# Tuning a helical minibinder against DnrO

The target was the DnrO protein from a Pseudomonadales bacterium: MYSRYRSLSLASVVLALICWAGQASAQDAHDHGHDAAHDHEGHGDTAALSLNHGEQWATDEALRHGMIEIRAAVDMVTPAFDAGQLSTHQGHQLSEAVQGSVNTMIEQCKLPPEADANLHVILASLLAGAGAVASSPQSAEGVPALKEALETYGHYFNHPGWQADEHAGHSH

The starting design was a 73-residue minibinder: QRSFKNDEALIKFLKRFRRRKSPKEARRLAKEFRKRFSSEKDIENATKYLRKRGDRELFRAFIRLLLIAQSSQ

A model of the two together, with the target as the first chain:
């Protein structure tokens, strides 16, 4: 892997980590309300996801509860993150909240095999985001990746009220 | 310390993890895993592979192992 000291090896790509950093520029996204950037930033392994014959997968109570808890934890810290002020303590607390909810979902969720496989893709993304936010609270791979995973969940899983809660959450 | 350079090494490790006998052994295996599996890109790549493989039990084990490895930090 020729990227360690030239992780800029796609040299334009360390800067085009800007596309990755499109999530780092999410800190500046408040100034850039470009819908196209948000529309195309849903890259969290969606290629590994599928719908149930064009429909969303059914959810059970354990899944819905766990996802609500994770979204609430992310929403709670989003103002601090957007201000560039998410603390190390907040990052660890968010990571622990995500880990706890994922643990509960793994133990209690009972989905059919294909739905379960799709859920685990989302859980992997959530755990990756949790790790990133714990390592560096302002990481573009932290809060932004968690938000992307939650959005992806809503696209693939039938969670009554998920979209309405997303809009209603504007009041923070 | 050998990273999980190929999918076979990851699968072998996950099978070891599934055969664990205690929470203490799970934590020990998770520490070993964390040393060899550290990046968000590694998680993404493993997820794609395990999803394509279709072995639900291994995929569930992977997520459980990630969870334990992170919670031990």
């Amino acid at each position: 892997m020729y990227s360690r000291y030239r992780s800029l090896s796609l040299a334009s790509v360390v800067l085009a980590l800007i596309c990755w950093a499109g999530q780092a520029s999410a800190q500046d996204a408040h100034d850039h309300g470009h819908d196209a950037a948000h529309d195309h930033e849903g890259h969290g392994d969606t290629a590994a996801l599928s719908l149930n014959h064009g429909e969303q997968w059914a959810t059970d109570e354990a899944l819905r509860h766990g996802m609500i808890e994770i979204r609430a934890a992310v929403d709670m810290v989003t103002p601090a993150f957007d201000a560039g002020q998410l603390s190390t303590h907040q990052g660890h607390q968010l990571s622990e909240a995500v880990q706890g909810s994922v643990n509960t979902m793994i133990e209690q969720c009972k989905l059919p095999p294909e739905a379960d496989a799709n859920l685990h893709v989302i859980l992997a993304s959530l755990l990756a985001g949790a790790g990133a936010v714990a390592s560096s609270p302002q990481s573009a791979e932290g809060v932004p990746a968690l938000k992307e995973a939650l959005e992806t969940y809503g696209h693939y899983f039938n969670h009554p009220g998920w979209q309405a809660d997303e809009h209603a959450g504007h009041s923070h | 310390q050998r990273s999980f350079k190929n999918d076979e090494a990851l699968i072998k490790f996950l099978k070891r993890f599934r055969r664990r006998k205690s929470p203490k052994e799970a934590r020990r295996l998770a520490k070993e895993f964390r040393k060899r599996f550290s990046s968000e890109k590694d998680i993404e790549n493993a997820t794609k592979y395990l999803r394509k493989r279709g072995d639900r039990e291994l995929f569930r084990a992977f997520i459980r192992l990630l969870l334990i490895a992170q919670s031990s930090q």

The binder's third and fourth helices lay against a largely helical site. Target residues Ile106, Val121, Leu123, Ala124, Leu127 and Ala128 formed a hydrophobic patch, bordered by acidic Glu107 and Asp116 and a loop spanning Ala48 to Ser50.

All structures and effects on binding here are a model's educated guesses, not measurements. Each mutant was compared with the parent sequence, meaning the best design up to that point.

## E44N, T47L, R51Y and R56K

Binder Glu44 sat near target Asp45, Thr47 touched target Val121 and Ala124, Arg51 hydrogen-bonded to the target loop, and Arg56 paired with target Asp116. With these swaps in place, predicted binding fell sharply. No reliable pose emerged, though tyrosine may have suited the loop poorly.

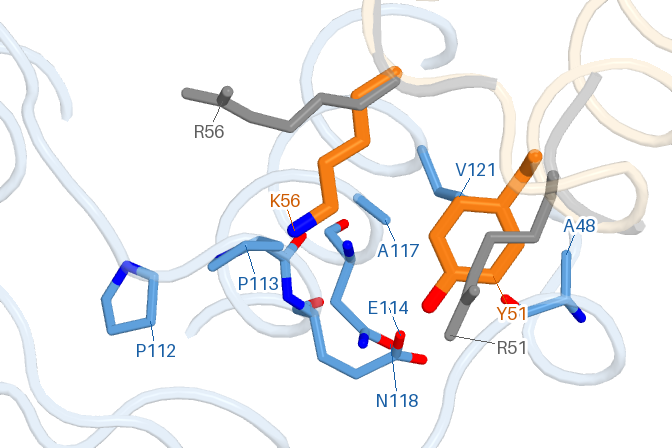
R51Y and R56K overlaid on the parent's pose near target Ala48 and Pro113, with old side chains gray, new ones orange and target residues blue. The close-ups each come from a single predicted structure, whose polar contacts are dashed; the text follows the consensus of the predictions, so the two can differ.

## E44I, R51L, F59M and R64F

Besides Glu44 and Arg51, this mutant changed Phe59, which rested on target His120 and Val121, and Arg64, which formed a salt bridge with target Glu107. Bearing these swaps, the binder was predicted to bind much less strongly. Its placement was uncertain, and losing aromatic packing and polar anchors together may have been too much.

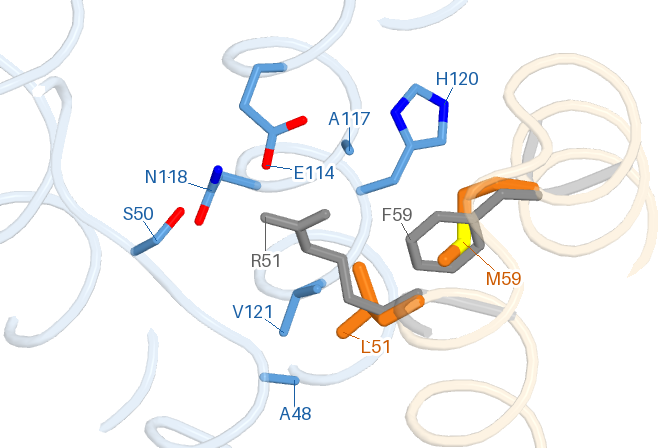
R51L and F59M on the parent's pose, near target Ala48, His120 and Val121.

## E44R, R51M, L66A and Q70N

Glu44 and Arg51 changed again, along with Leu66 and Gln70, which both leaned on target Leu127. Gln70 also hydrogen-bonded to its backbone. The changes seemed to hurt badly, leaving no convincing modelled complex. Shorter side chains at 66 and 70 may have left Leu127 uncovered.

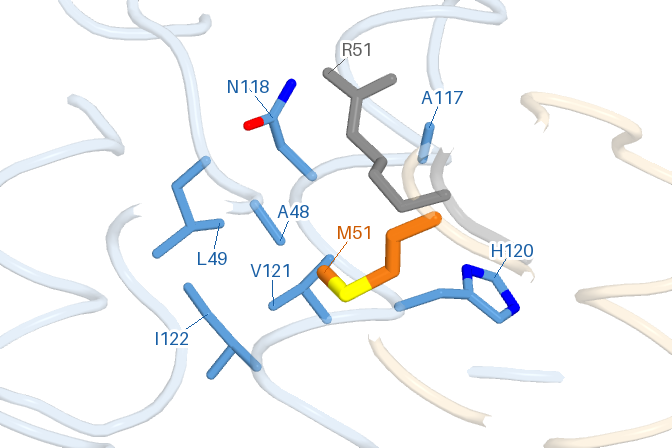
R51M on the parent's pose, near target Ala48 and Val121.

## R56W, Q70P and S71T

Binder Arg56 touched target Pro113 and Asp116, Gln70 met target Leu127, and Ser71 grazed target Gln99. The predicted interface after these swaps was far less stable, with no settled pose. Tryptophan cannot form a salt bridge, and proline tends to break helices, so either could have contributed.

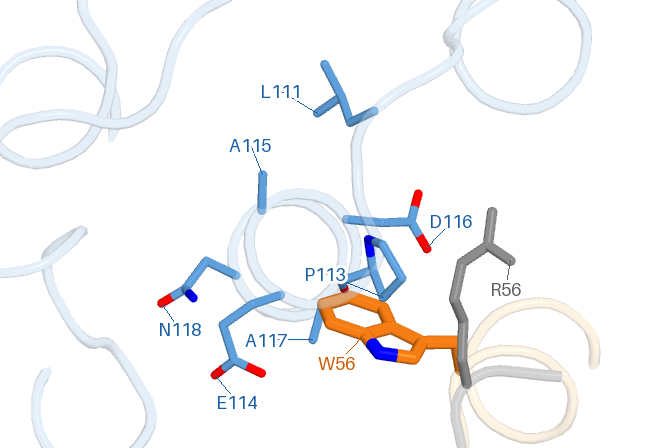
R56W on the parent's pose, beside target Pro113 and Asp116.

## I43T, E44P, L66E and L67R

Next to Glu44, binder Ile43 covered target Ala124 and Ala128. Leu66 and Leu67 shared target Leu127, with Leu67 also reaching Gln99 and Asn103. Against the parent sequence, these swaps were predicted to make a much poorer binder, which could not be placed reliably. Charges on a greasy patch and a proline within a helix were both plausible causes.

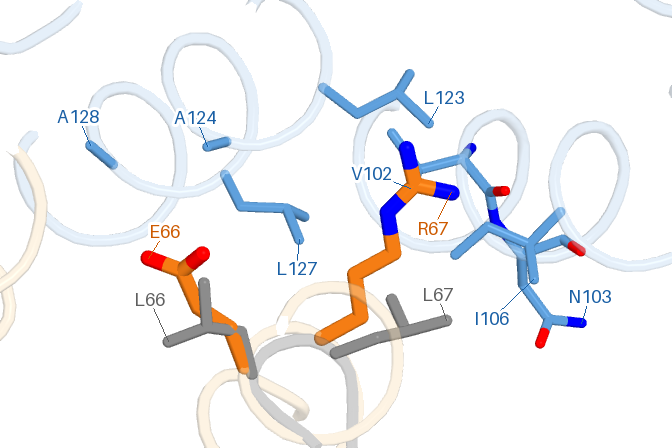
L66E and L67R on the parent's pose, near target Asn103 and Leu127.

## I43L, E44D, R56S and R64S

This mutant altered Ile43 on the hydrophobic patch, Glu44 near target Asp45, and the arginines paired with target Asp116 and Glu107. With these swaps, computed binding dropped steeply and no clear pose remained. Giving up both salt bridges at once may have been costly.

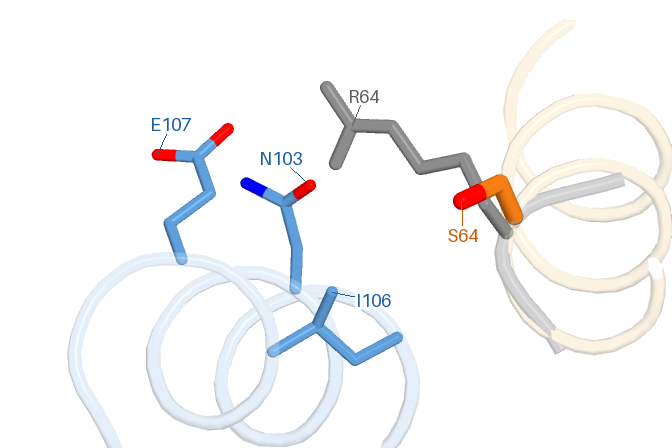
R64S on the parent's pose, near target Ile106 and Glu107.

## T47I, R64K and Q70E

Binder Thr47 lay against target Val121 and Ala124, Arg64 against Glu107, and Gln70 against Leu127. Bearing these swaps, the binder was expected to hold on far more weakly. There was no trustworthy pose to explain why, although glutamate would put a charge beside a hydrophobic residue.

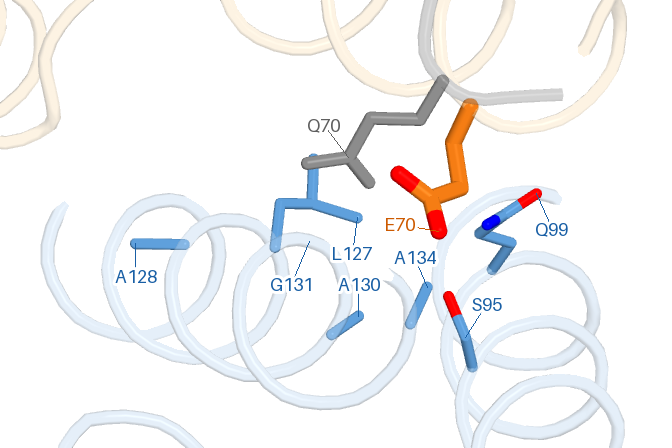
Q70E on the parent's pose, near target Gln99 and Leu127.

## R51K, F59W and L66H

Binder Arg51 held the target loop, Phe59 covered target His120 and Val121, and Leu66 met target Leu127. The changes seemed to hurt predicted binding severely, and the pose was unresolved. Tryptophan may have been too bulky, or histidine too polar.

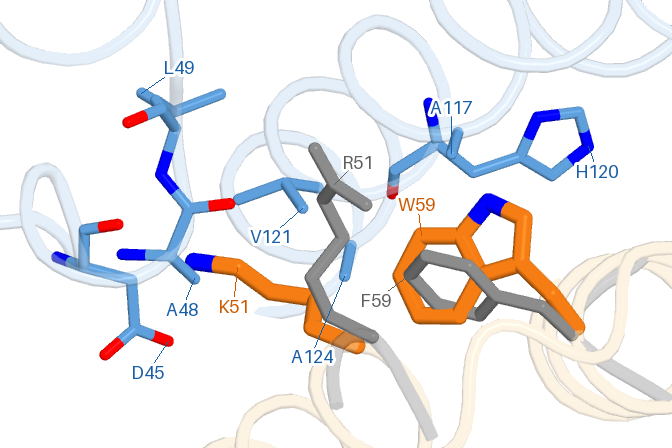
R51K and F59W on the parent's pose, near target Ala48, His120 and Val121.

## R51T, L66W, L67Y and S71L

These swaps replaced the loop-binding Arg51, both leucines on target Leu127, and Ser71 at the edge of target Gln99. The modelled interface was much less stable, without a dependable pose. Neighbouring large rings may have crowded the target helix.

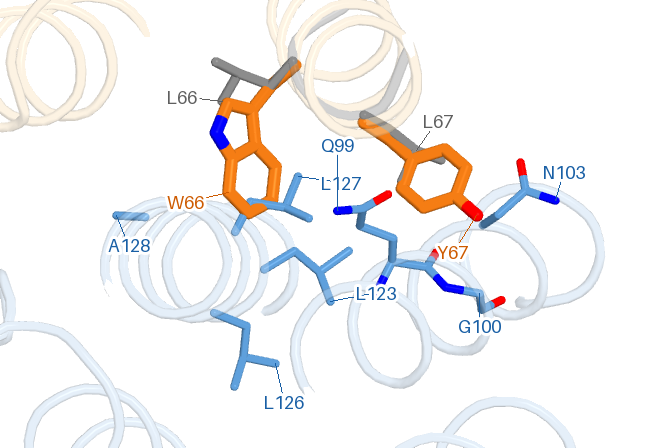
L66W and L67Y on the parent's pose, near target Asn103 and Leu127.

## R51K, I63L, L66M and Q70L

Arg51, Leu66 and Gln70 changed together with Ile63, which nestled among target Ile106, His120, Leu123 and Ala124. Against the parent sequence, the mutant was predicted to be a better binder, and all four swaps were carried forward.

Lys51 kept the hydrogen bonds to target Ser50 and the Ala48 backbone while adding contact with Leu49 and Asn118. Leu63 kept its partners. Met66 spread across target Ala124, Leu127 and Ala128, and Leu70 lost the backbone hydrogen bond but touched both Gln99 and Leu127. The pose shifted, loosening binder residues 40, 43 and 47 from the patch.

Broader hydrophobic coverage by the fourth helix may explain the gain, though no swap was isolated. R51K had also appeared in the previous lysine mutant, so it did not guarantee improvement.

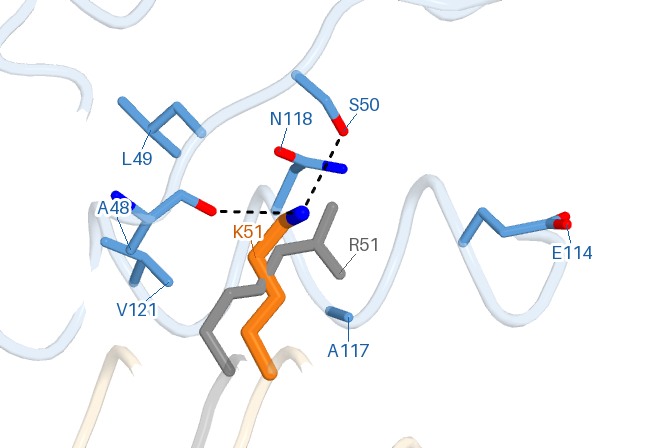
R51K beside target Ala48, Leu49, Ser50 and Asn118.

## E40Y, T47D, F59L and L67F

In the new parent sequence, Glu40 sat near target Glu141 and Thr47 only brushed the patch. Phe59 still covered target His120 and Val121, and Leu67 still met Gln99, Asn103 and Leu127. With these swaps, predicted binding fell sharply and the pose became uncertain. Aspartate near the patch, or altered shapes at 59 and 67, could have been responsible.

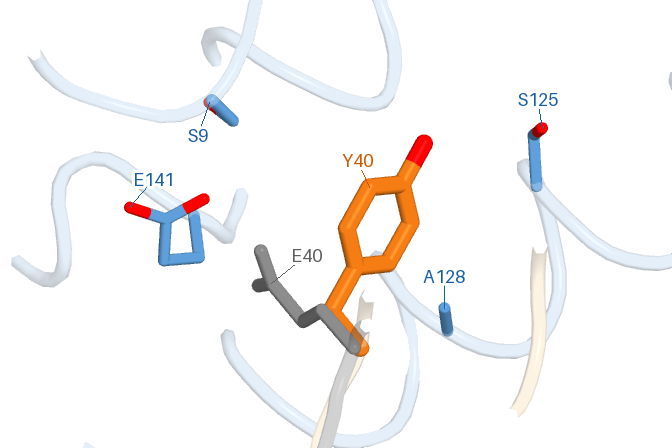
E40Y on the parent's pose, near target Ala128 and Glu141.

## E40R, E44Q and S71K

Binder Glu40 faced the like charge of target Glu141, Glu44 had no steady partner, and Ser71 grazed target Gln99. Bearing these swaps, the binder was predicted to bind more strongly, and this mutant became the parent sequence.

Arg40 only skimmed Glu141, Gln44 remained free, and Lys71 hardly touched Gln99. The pose shifted, bringing binder Lys48 onto target Ala48. These contacts explain little, but relief of repulsion near an acidic target is a reasonable inference.

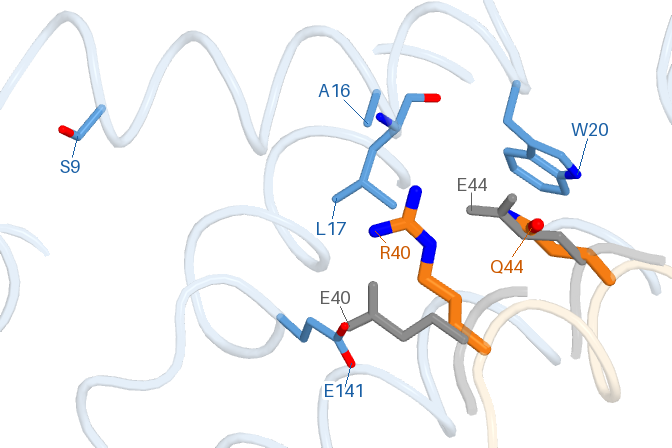
E40R and E44Q near target Leu17, Trp20 and Glu141.

## K31R, K35R and K48A

Binder Lys31 and Lys35, in the second helix, had no lasting target contact, while Lys48 touched target Ala48. The changes seemed to do essentially nothing to predicted binding and were not kept. The arginines stayed unengaged and the new alanine only grazed its partner, suggesting that Lys48 contributed little.

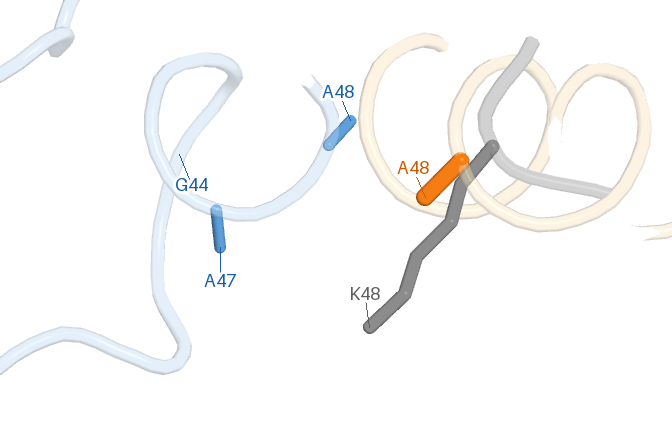
Binder K48A beside target Gly44, Ala47 and Ala48.

## K31R, S38G and R53K

None of binder Lys31, Ser38 and Arg53 touched the target steadily. The predicted interface afterwards was about as stable as before, so the parent sequence stayed. The replacements also found no partners. Binder Thr47 regained target Val121 and Arg60 hydrogen-bonded to the target Ile106 backbone, without evident benefit.

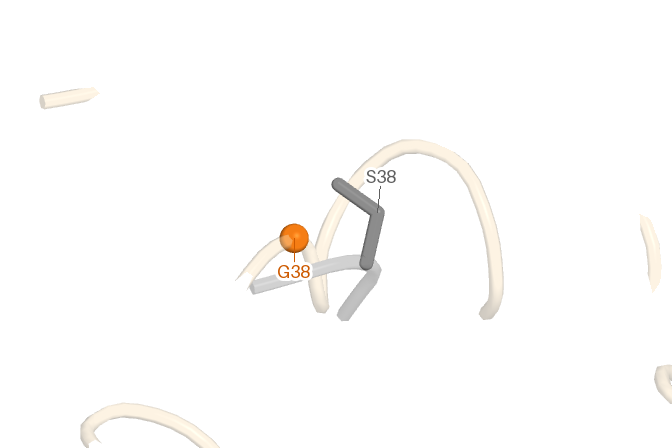
S38G, with no target residue close enough to show.

## Q44M, K51L and R60I

Binder Gln44 was free, Lys51 hydrogen-bonded to the target loop, and Arg60 rested on target His120. Against the parent sequence, the swaps were predicted to leave binding about unchanged, and they were dropped.

In a shifted pose, Leu51 lost the hydrogen bonds but still touched target Ala48, Ala117 and Val121. Ile60 kept His120, Met44 reached target Asp45 and Ser125, and binder Arg40 hydrogen-bonded to Ser125. Gains may have offset losses.

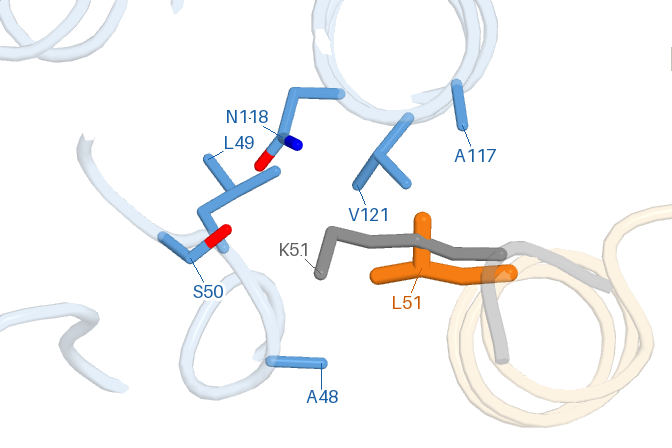
K51L near target Ala48, Ser50 and Val121.

## R40L, R64L and M66F

Binder Arg40 skimmed target Glu141, Arg64 paired with Glu107, and Met66 spanned Ala124, Leu127 and Ala128. With these swaps, computed binding stayed level, and the parent sequence was retained.

The pose moved, with Leu40 meeting target Leu17, Leu64 meeting Ile106, and Phe66 keeping Leu127 and Ala128. New hydrophobic contact may have compensated for the lost salt bridge.

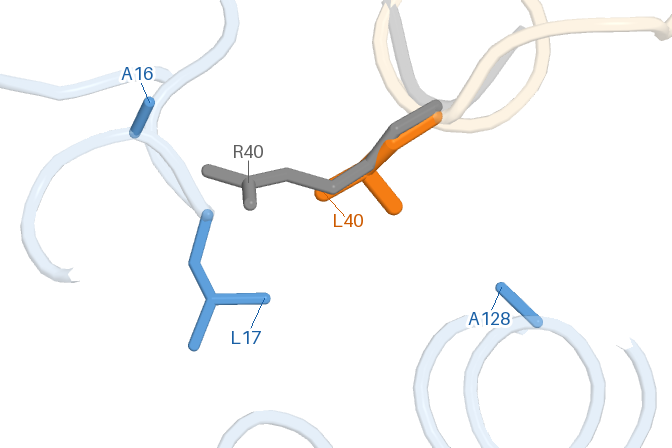
R40L near target Ala16, Leu17 and Ala128, with the parent overlaid on the mutant's pose.

## What DnrO wants from a binder

The best design carried E40R, E44Q, R51K, I63L, L66M, Q70L and S71K: QRSFKNDEALIKFLKRFRRRKSPKEARRLAKEFRKRFSSRKDIQNATKYLKKRGDRELFRAFLRLMLIALKSQ

It was predicted to bind far better than the start, with a confidently modelled interface.

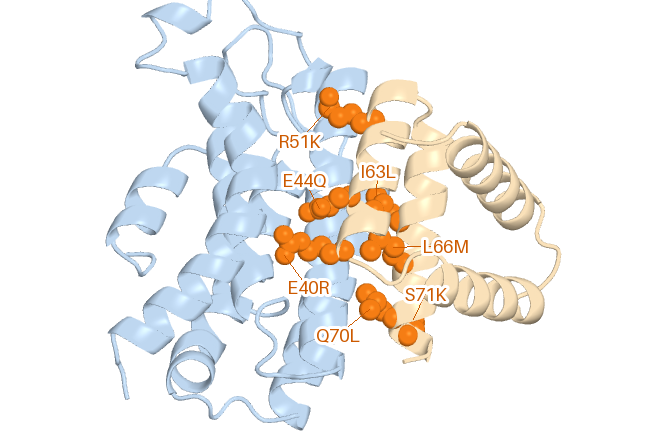
The final complex, with the target pale blue, the binder pale orange and changed side chains as orange spheres.

The predictions favor a hydrophobic face on the binder's fourth helix: Phe59 over target His120 and Val121, Leu63 between Ile106 and Ala124, and Met66, Leu67 and Leu70 around Leu127. Phenylalanine also appeared tolerable at 66.

At the rim, they favor Lys51 against the target loop, Arg56 paired with target Asp116, and Arg64 with Glu107, although leucine could replace Lys51 or Arg64 alongside other swaps. Positions 40, 44 and 71 seemed to suit neutral or positive side chains.

They argue against charges on the hydrophobic patch, prolines in the contacting helices, and replacing Arg56, Phe59 or Leu67. Because those swaps always came in groups, each warning remains an inference.